A tryptophan on a helix, with phenylalanines and isoleucines nearby and charged residues around them, marks the site studied here on the bacterial UPF0310 protein Sterm_3079. The binder is an antibody Fv. Every structure and every verdict on binding below is computed, and none is measured.

Target: MKNKKFWIGVVSKNNAMKGAKGGFIQLCHGKKAPLAKIKKGDFLVYYSSKEDIDDKKPYQYFTAVAEITGDFEYQYDMGYGFVPFRKDARFYKCDEADIRPLIPELSFIEDKKHWGYYFRYNYLEISRDDFIIIWKAMNVQYK

Starting design: VH: QVQLVQSGAEVRKPGASVKVSCKASGDSFSNYAYSWVRQAPGQGLEWMGSILLLLDHIAYAQKFQGRVTITADESTSTAYMELSSLRSEDTAIYYCARELISSRAFESWGKGTLVTVSS VL: DIQMTQSPSTLSASIGDRVTITCRASEGINNGLAWYQQKPGKAPKLLIYKASTLQSGAPSRFSGSGSGTDFTLTISSLQPDDFATYYCQQDLKRPLTFGGGTKLEIK

Co-folded model of the target and the binder:
């Protein structure tokens, strides 16, 4: 089998939707290093703890899922001094999925009480089995 | 809506191997998970393992680990299950089944392949 | 592994009866429960998934209920086509496991 890796990226829902519309991933406020680790053929699911970056209210949903299609990270000039790194990705049609019912099933979450801690670095690699749990919860469709 | 067409009945001696095929009609073969489930005469249903090609995933029930090999060929939309070191207890109907996109329930089943293991 | 216990193992009923079949999981499985119908010499047919969602094409007289560990399949008014063996299946954790079956017979 291919040596694909499976990732969670932590972004607001609104930023996840921008990436889905634009066909790209962007992580950790536009840093290069996370994208250098994520290779063409890998898969990534976005987890959104908030709907918008400025919200106080928790959202706590998996919001988008993508296959990495780009070989290289590239910069994109957003026009106000922010020039984030991006990598091209194909986003799949899917539903959002509440993380909370999934917490008991996800093996990377060992401490079920403090599960939010696992998302502190804004991206992480997870097992294929955990990714499939999320994938099915999101009802991911090829078209 | 998918039609799953399985290979024909097989007879084997103990110690041999058998390979059963399951051809899926329809689109998006690699996006669906396909499972193998067997049923011994007069008995219930037993999950053996599954494959999901898009995510490079194969899983086996521990009971069959080391004896079962599940593969698939995207170009022919065909899943395969091979069971080795056959014993008389392996006499069963072997079903392939396609999982729903949103759960691990089996929305479509092949007609089954009878495998008879006799000395 | 999650054990699935069905009861009763055999049930006799008449056309028009309301029938219930139960399934118990050895540990919590949320709504990860499916029901299948199987007739002799045929493959199983999915009736219900996610505990209570009726599969497309399944007759509306079938319904499912329950969550956690205790689940019920109900046939509201038994028809001749409903005499079969019924299996529950948990789909939350691998290995996927089935109940032992309930044979529904004509009285």
């Amino acid at each position: 089998m291919k040596n694909k890796k499976f990732w969670i990226g932590v972004v607001s829902k609104n930023n996840a939707m921008k990436g889905a519309k634009g066909g790209f991933i962007q992580l950790c406020h536009g840093k290069k290093a996370p994208l250098a680790k994520i290779k063409k053929g890998d898969f990534l699911v976005y987890y959104s703890s908030k709907e918008d970056i400025d919200d106080k209210k928790p959202y706590q949903y998996f919001t988008a899922v993508a296959e990495i299609t780009g070989d290289f990270e590239y910069q994109y000039d957003m026009g106000y001094g922010f020039v984030p790194f991006r990598k091209d990705a194909r986003f799949y049609k899917c539903d959002e999925a509440d993380i909370r019912p999934l917490i008991p099933e996800l093996s990377f979450i060992e401490d079920k009480k403090h599960w939010g801690y696992y998302f502190r670095y804004n991206y992480l690699e997870i097992s294929r089995d955990d990714f499939i749990i999320i994938w099915k919860a999101m009802n991911v469709q090829y078209k | 809506q998918v039609q799953l067409v399985q290979s024909g009945a097989e007879v084997r001696k103990p110690g041999a191997s058998v390979k059963v095929s399951c051809k899926a009609s329809g689109d998006s073969f690699s996006n669906y998970a396909y499972s193998w489930v067997r049923q011994a005469p007069g008995q219930g249903l037993e999950w053996m393992g599954s494959i999901l090609l898009l995510l490079d995933h194969i899983a086996y029930a521990q009971k069959f680990q080391g004896r079962v090999t599940i593969t698939a060929d995207e170009s022919t939309s065909t899943a395969y299950m091979e069971l080795s070191s056959l014993r008389s207890e392996d006499t069963a109907i072997y079903y392939c089944a396609r999982e729903l996109i949103s759960s691990r329930a089996f929305e479509s089943w092949g007609k089954g392949t009878l495998v008879t293991v006799s000395s | 592994d999650i054990q699935m216990t069905q009861s009763p193992s055999t049930l006799s009923a008449s056309i028009g009866d309301r029938v219930t079949i139960t399934c118990r999981a050895s540990e919590g499985i949320n709504n990860g429960l499916a029901w299948y119908q199987q007739k002799p010499g045929k493959a199983p047919k999915l009736l219900i998934y996610k505990a209570s969602t009726l599969q497309s094409g399944a007759p509306s007289r079938f319904s499912g209920s329950g969550s956690g560990t205790d689940f019920t399949l109900t046939i509201s008014s038994l028809q001749p086509d409903d005499f079969a063996t019924y299996y529950c299946q948990q789909d939350l954790k691998r290995p996927l496991t089935f109940g032992g079956g309930t044979k529904l017979e004509i009285k």

Numbering runs sequentially along each chain. Binder residues carry VH or VL, and unprefixed residues belong to the target. Each round edits the working design, the best so far, and is compared with it.

## Round 1: VH 101

Q: Only edits predicted to improve binding are kept. Does VH I101R qualify?

A: It qualifies; predicted binding goes up. In CDR-H3, the isoleucine only grazes K136, N139 and V140, while the arginine rests against Q141. A long side chain with a polar tip probably suits this polar loop better. The edit joins the working design.

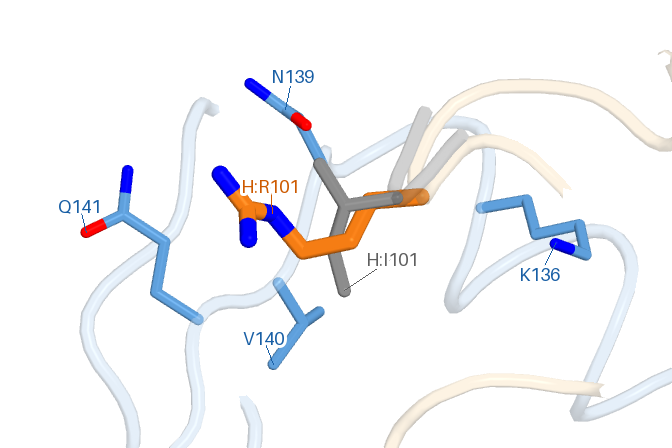
VH I101R near K136, N139, V140 and Q141, with the old side chain gray, the new one orange and target residues blue. Each close-up shows one of several predicted models, with close polar atoms joined by dashes; a bond that most other predictions lack is treated as absent in the text.

## Round 2: VH 56

Q: Is the VH D56H variant a weaker or stronger partner for the target?

A: Much weaker, the prediction says. The CDR-H2 aspartate lies against M1, K2 and K4, and its backbone hydrogen-bonds to R128. With histidine, the complex has no reliable pose, so the new contacts are unknown. A rigid ring may fit poorly among these basic residues. The aspartate stays.

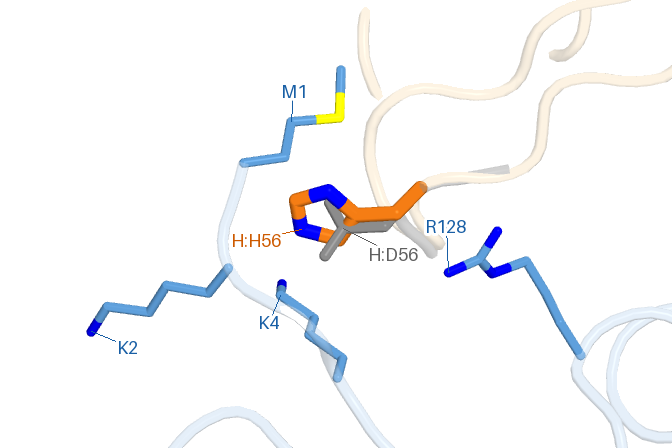
VH D56H beside M1, K2, K4 and R128.

## Round 3: VH 55, VH 100 and VL 92

Q: Is VH L55V/VH L100I/VL L92R an improvement over the working design?

A: No, it is a large predicted step backward, and all three edits are dropped. Beforehand, VH L55 nestles among F6, F43, F131, I132 and W135, the VH L100 backbone hydrogen-bonds to K136, and VL L92 touches E105. The variant cannot be placed with confidence. Valine may be too short for the hydrophobic pocket, but no edit can be blamed individually.

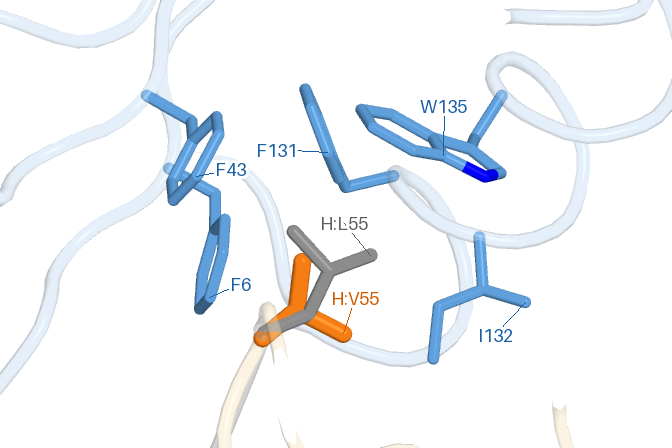
VH L55V with F6, F43, F131, I132 and W135.

## Round 4: VH 99

Q: What consequence does VH E99Y have for target engagement?

A: Probably weaker engagement, according to the model. The CDR-H3 glutamate forms a salt bridge with K136, and the tyrosine variant has no trustworthy pose. Removing the lysine's negative partner is a likely cause, so the glutamate stays.

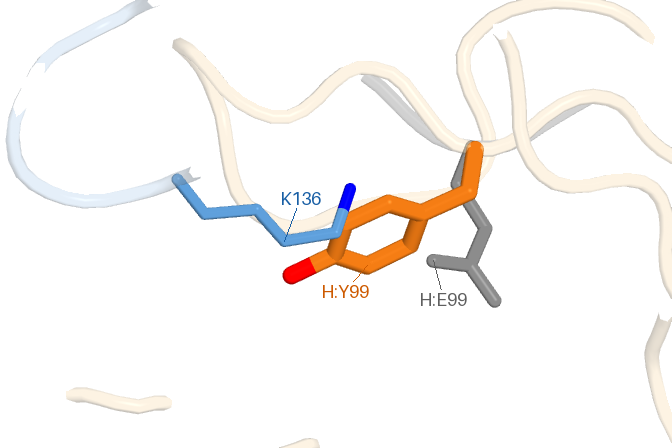
VH E99Y near K136, with the variant laid onto the earlier design's pose.

## Round 5: VL 92

Q: Suppose a binder must be at least as good as the working design. Does VL L92I clear that bar?

A: Yes, it roughly matches it in predicted binding. In CDR-L3, leucine packs against E105, whereas isoleucine hardly reaches it, and a hydrogen bond from VL N30 to E105 disappears. These contacts seem to matter little here. With nothing gained, the leucine stays.

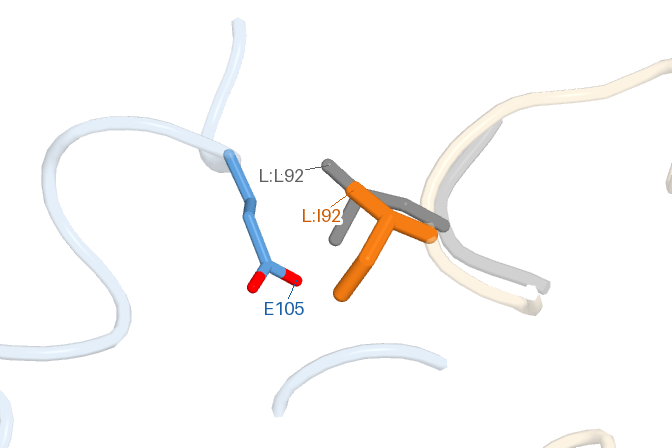
VL L92I beside E105.

## Round 6: VH 31

Q: What does VH N31S do to the binder's affinity for the target?

A: It raises the predicted affinity. Asparagine and serine both sit against Y142 from CDR-H1, but VH R101 now gains a hydrogen bond to the V140 backbone. The smaller side chain may let the neighboring loops settle closer. The edit is kept.

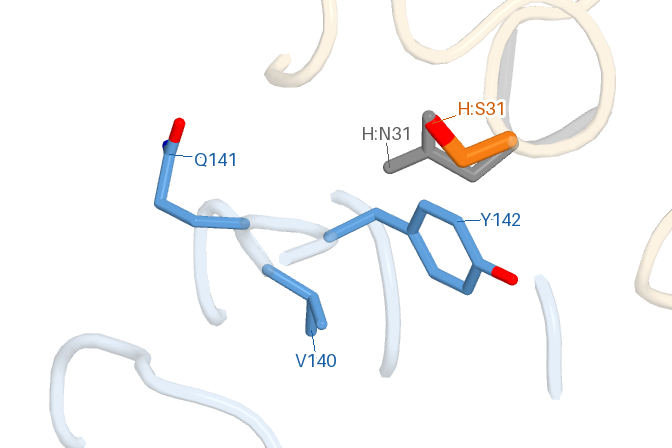
VH N31S with V140, Q141 and Y142.

## Round 7: VH 30

Q: Does VH S30Y qualify as an edit that improves binding?

A: It doesn't; predicted binding goes down. The CDR-H1 serine merely brushes Y142, while tyrosine packs against it. The contacts do not explain the loss, and they show that touching more of the target is no guarantee of a gain. The serine stays.

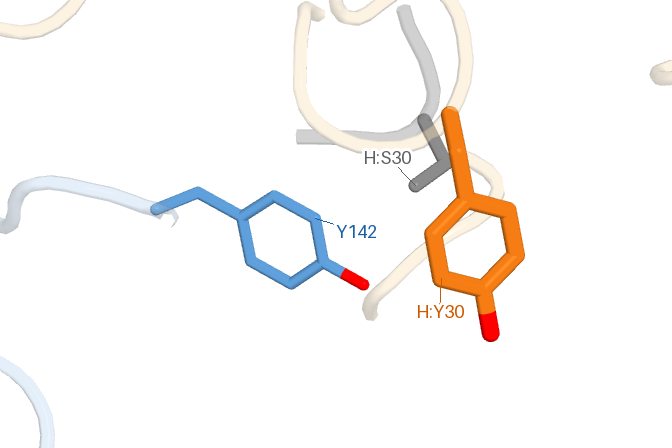
VH S30Y beside Y142.

## Round 8: VH 56

Q: Does VH D56K make a weaker or stronger partner?

A: A far weaker one, by prediction. The aspartate rests against K4, and the lysine variant finds no dependable pose. A positive charge close to K2, K4 and R128 would plausibly be repelled. The edit is discarded.

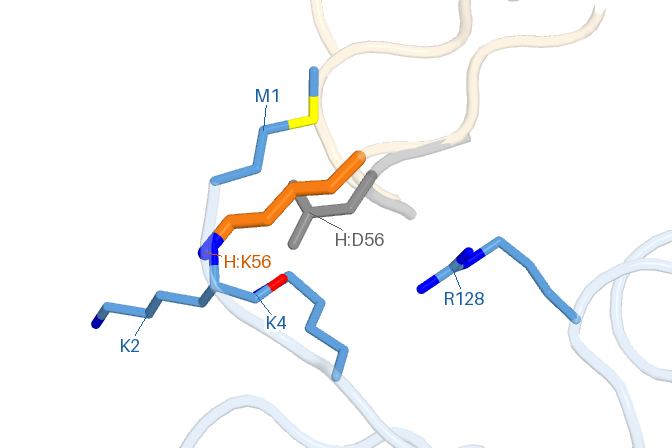
VH D56K near M1, K2, K4 and R128, with the variant laid onto the earlier design's pose.

## Round 9: VH 55 and VL 92

Q: Does VH L55F/VL L92Y improve on the working design?

A: Yes, it is a predicted improvement, and both edits are kept. VH F55 occupies the same pocket as the leucine and retains the backbone hydrogen bond to R128, while VL Y92 still meets E105. Elsewhere, VH L52 comes against I132 and the VH L54 backbone hydrogen-bonds to K4, though VH R101 loses its bond to V140. CDR-H2 may be seated more snugly, but the credit cannot be divided.

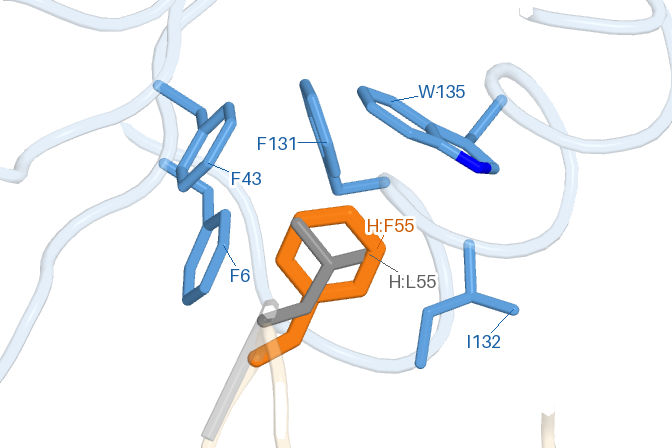
VH L55F with F6, F43, F131, I132 and W135.

## Round 10: VL 94

Q: What should we expect of target engagement after VL R94D?

A: Probably much weaker engagement, going by the computation. The CDR-L3 arginine makes a salt bridge with D129, and with aspartate the pose becomes uncertain. Reversing the charge likely turns attraction into repulsion. The arginine stays.

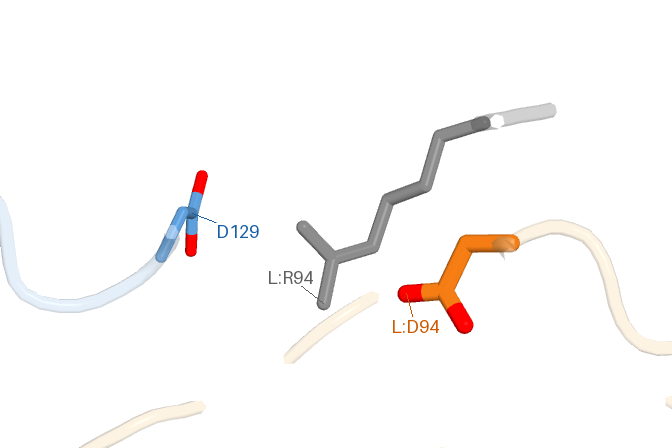
VL R94D beside D129.

## Round 11: VH 55, VH 101 and VL 92

Q: Is VH F55L/VH R101K/VL Y92L at least as good as the working design?

A: No, it is predicted to fall far short. Both leucines keep the contacts of the aromatics they replace, and the lysine, like the arginine here, only skims the stretch around N139. However, the hydrogen bonds from the VH L54 backbone to K4 and from VH H57 to D129 vanish. Undoing round 9 plausibly explains part of the drop, and the lysine may add to it. None of these edits is kept.

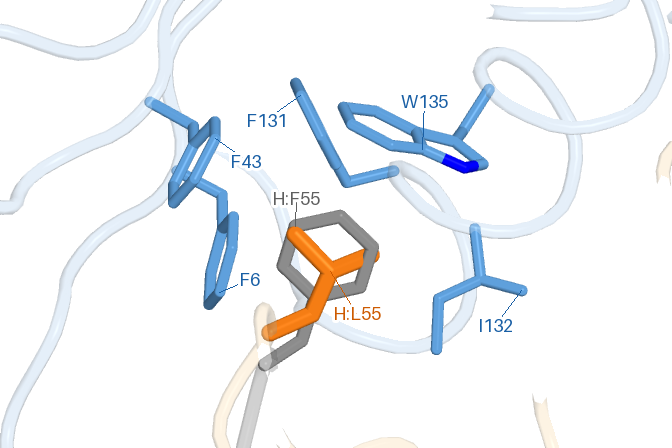
VH F55L with F6, F43, F131, I132 and W135.

## Round 12: VL 30

Q: What does VL N30R do to affinity?

A: It lowers the computed affinity. The CDR-L1 asparagine hydrogen-bonds to the P101 backbone. Arginine keeps that bond and also leans on the proline, so the contacts leave the decline unexplained. The asparagine stays.

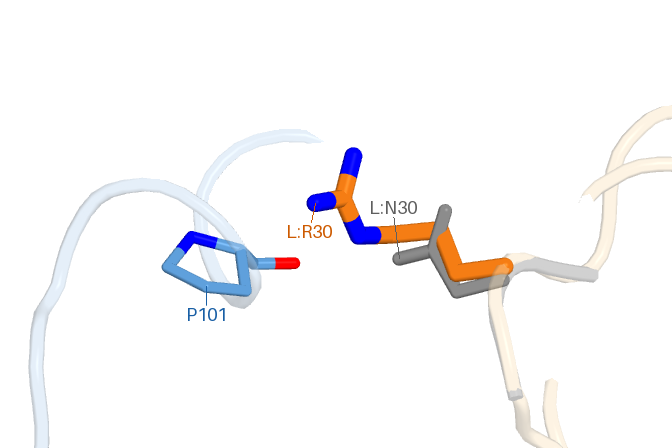
VL N30R beside P101.

## Round 13: VH 103

Q: If only gains in binding count, does VH S103P qualify?

A: It doesn't; predicted binding falls sharply. The serine's backbone hydrogen-bonds to K136, and the proline variant yields no credible pose. Proline restricts the backbone and lacks an amide hydrogen, so it may disturb how CDR-H3 holds the lysine. The serine stays.

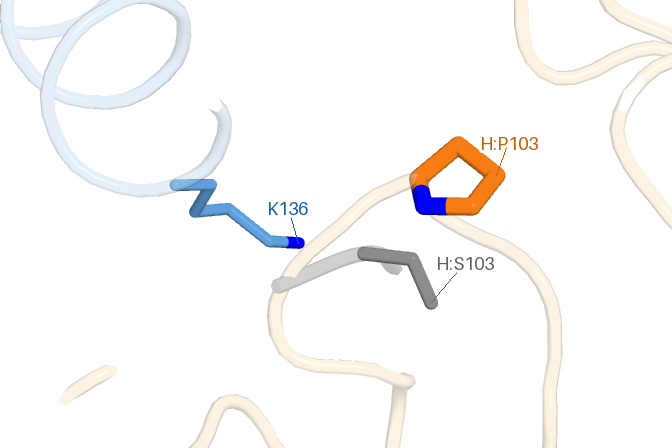
VH S103P beside K136.

## Round 14: VH 30

Q: Is the VH S30I variant a weaker or stronger partner?

A: Stronger, it appears from the model. The serine has no consistent contact, whereas isoleucine packs against Y142. Tyrosine also reached that ring yet fared worse, in an earlier working design, so a compact aliphatic shape may be what helps. The edit is kept.

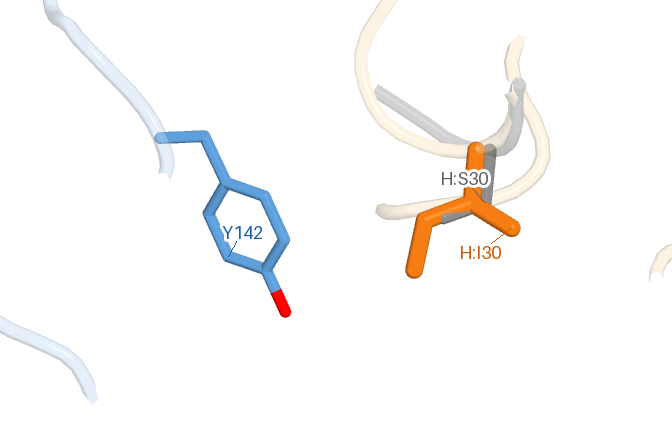
VH S30I beside Y142.

## Round 15: VH 55, VH 56 and VH 104

Q: Is VH F55L/VH D56Q/VH R104F an improvement over the working design?

A: Yes, a predicted improvement, and all three edits are kept. VH L55 still fills the pocket, though its backbone bond to R128 goes, as does that of VH L54 to K4. Where VH D56 only grazed K4 and R128, VH Q56 packs on K4 and hydrogen-bonds to the K2 and K4 backbones and to R128. A negative charge is evidently not essential there.

In CDR-H3, VH F104 retains the arginine's contact with K136 and adds I132 and I133. It plausibly covers hydrophobic surface while removing a positive charge beside the lysine. No single edit can claim the gain.

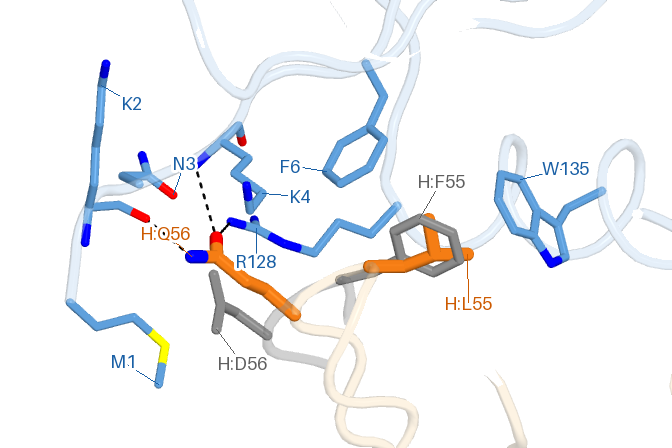
VH F55L/VH D56Q with M1, K2, N3, K4, F6, R128 and W135.

## What the target wants

The round 15 design is the best overall, with a confidently modelled interface and far better predicted binding than the start. It carries VH S30I/N31S/D56Q/I101R/R104F and VL L92Y.

Final design: VH: QVQLVQSGAEVRKPGASVKVSCKASGDSFISYAYSWVRQAPGQGLEWMGSILLLLQHIAYAQKFQGRVTITADESTSTAYMELSSLRSEDTAIYYCARELRSSFAFESWGKGTLVTVSS VL: DIQMTQSPSTLSASIGDRVTITCRASEGINNGLAWYQQKPGKAPKLLIYKASTLQSGAPSRFSGSGSGTDFTLTISSLQPDDFATYYCQQDYKRPLTFGGGTKLEIK

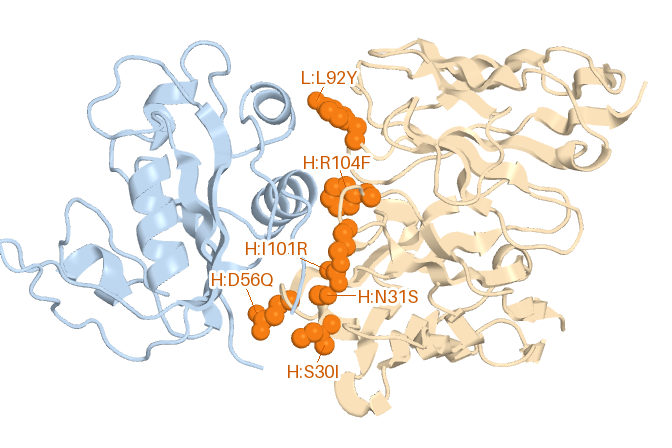
The whole final complex, with the target pale blue, the binder pale orange and side chains that differ from the start as orange spheres.

The predictions favor a hydrophobic center: leucine or phenylalanine at VH 55 in the pocket by W135, flanked by VH L52 and VH L54. Around it they favor matched charges, with VH E99 facing K136 and VL R94 facing D129, and a CDR-H3 backbone able to hydrogen-bond to K136 at VH 100 and VH 103.

Along the loop ending at Y142, they favor isoleucine at VH 30, serine at VH 31 and arginine at VH 101. Hydrogen-bonding glutamine at VH 56, phenylalanine at VH 104 and tyrosine at VL 92 are supported only in combination with other edits.

They disfavor breaking either salt bridge, histidine or lysine at VH 56, proline at VH 103, tyrosine at VH 30 and arginine at VL 30. Valine at VH 55 and lysine at VH 101 are suspect too, though neither is tested alone against the working design.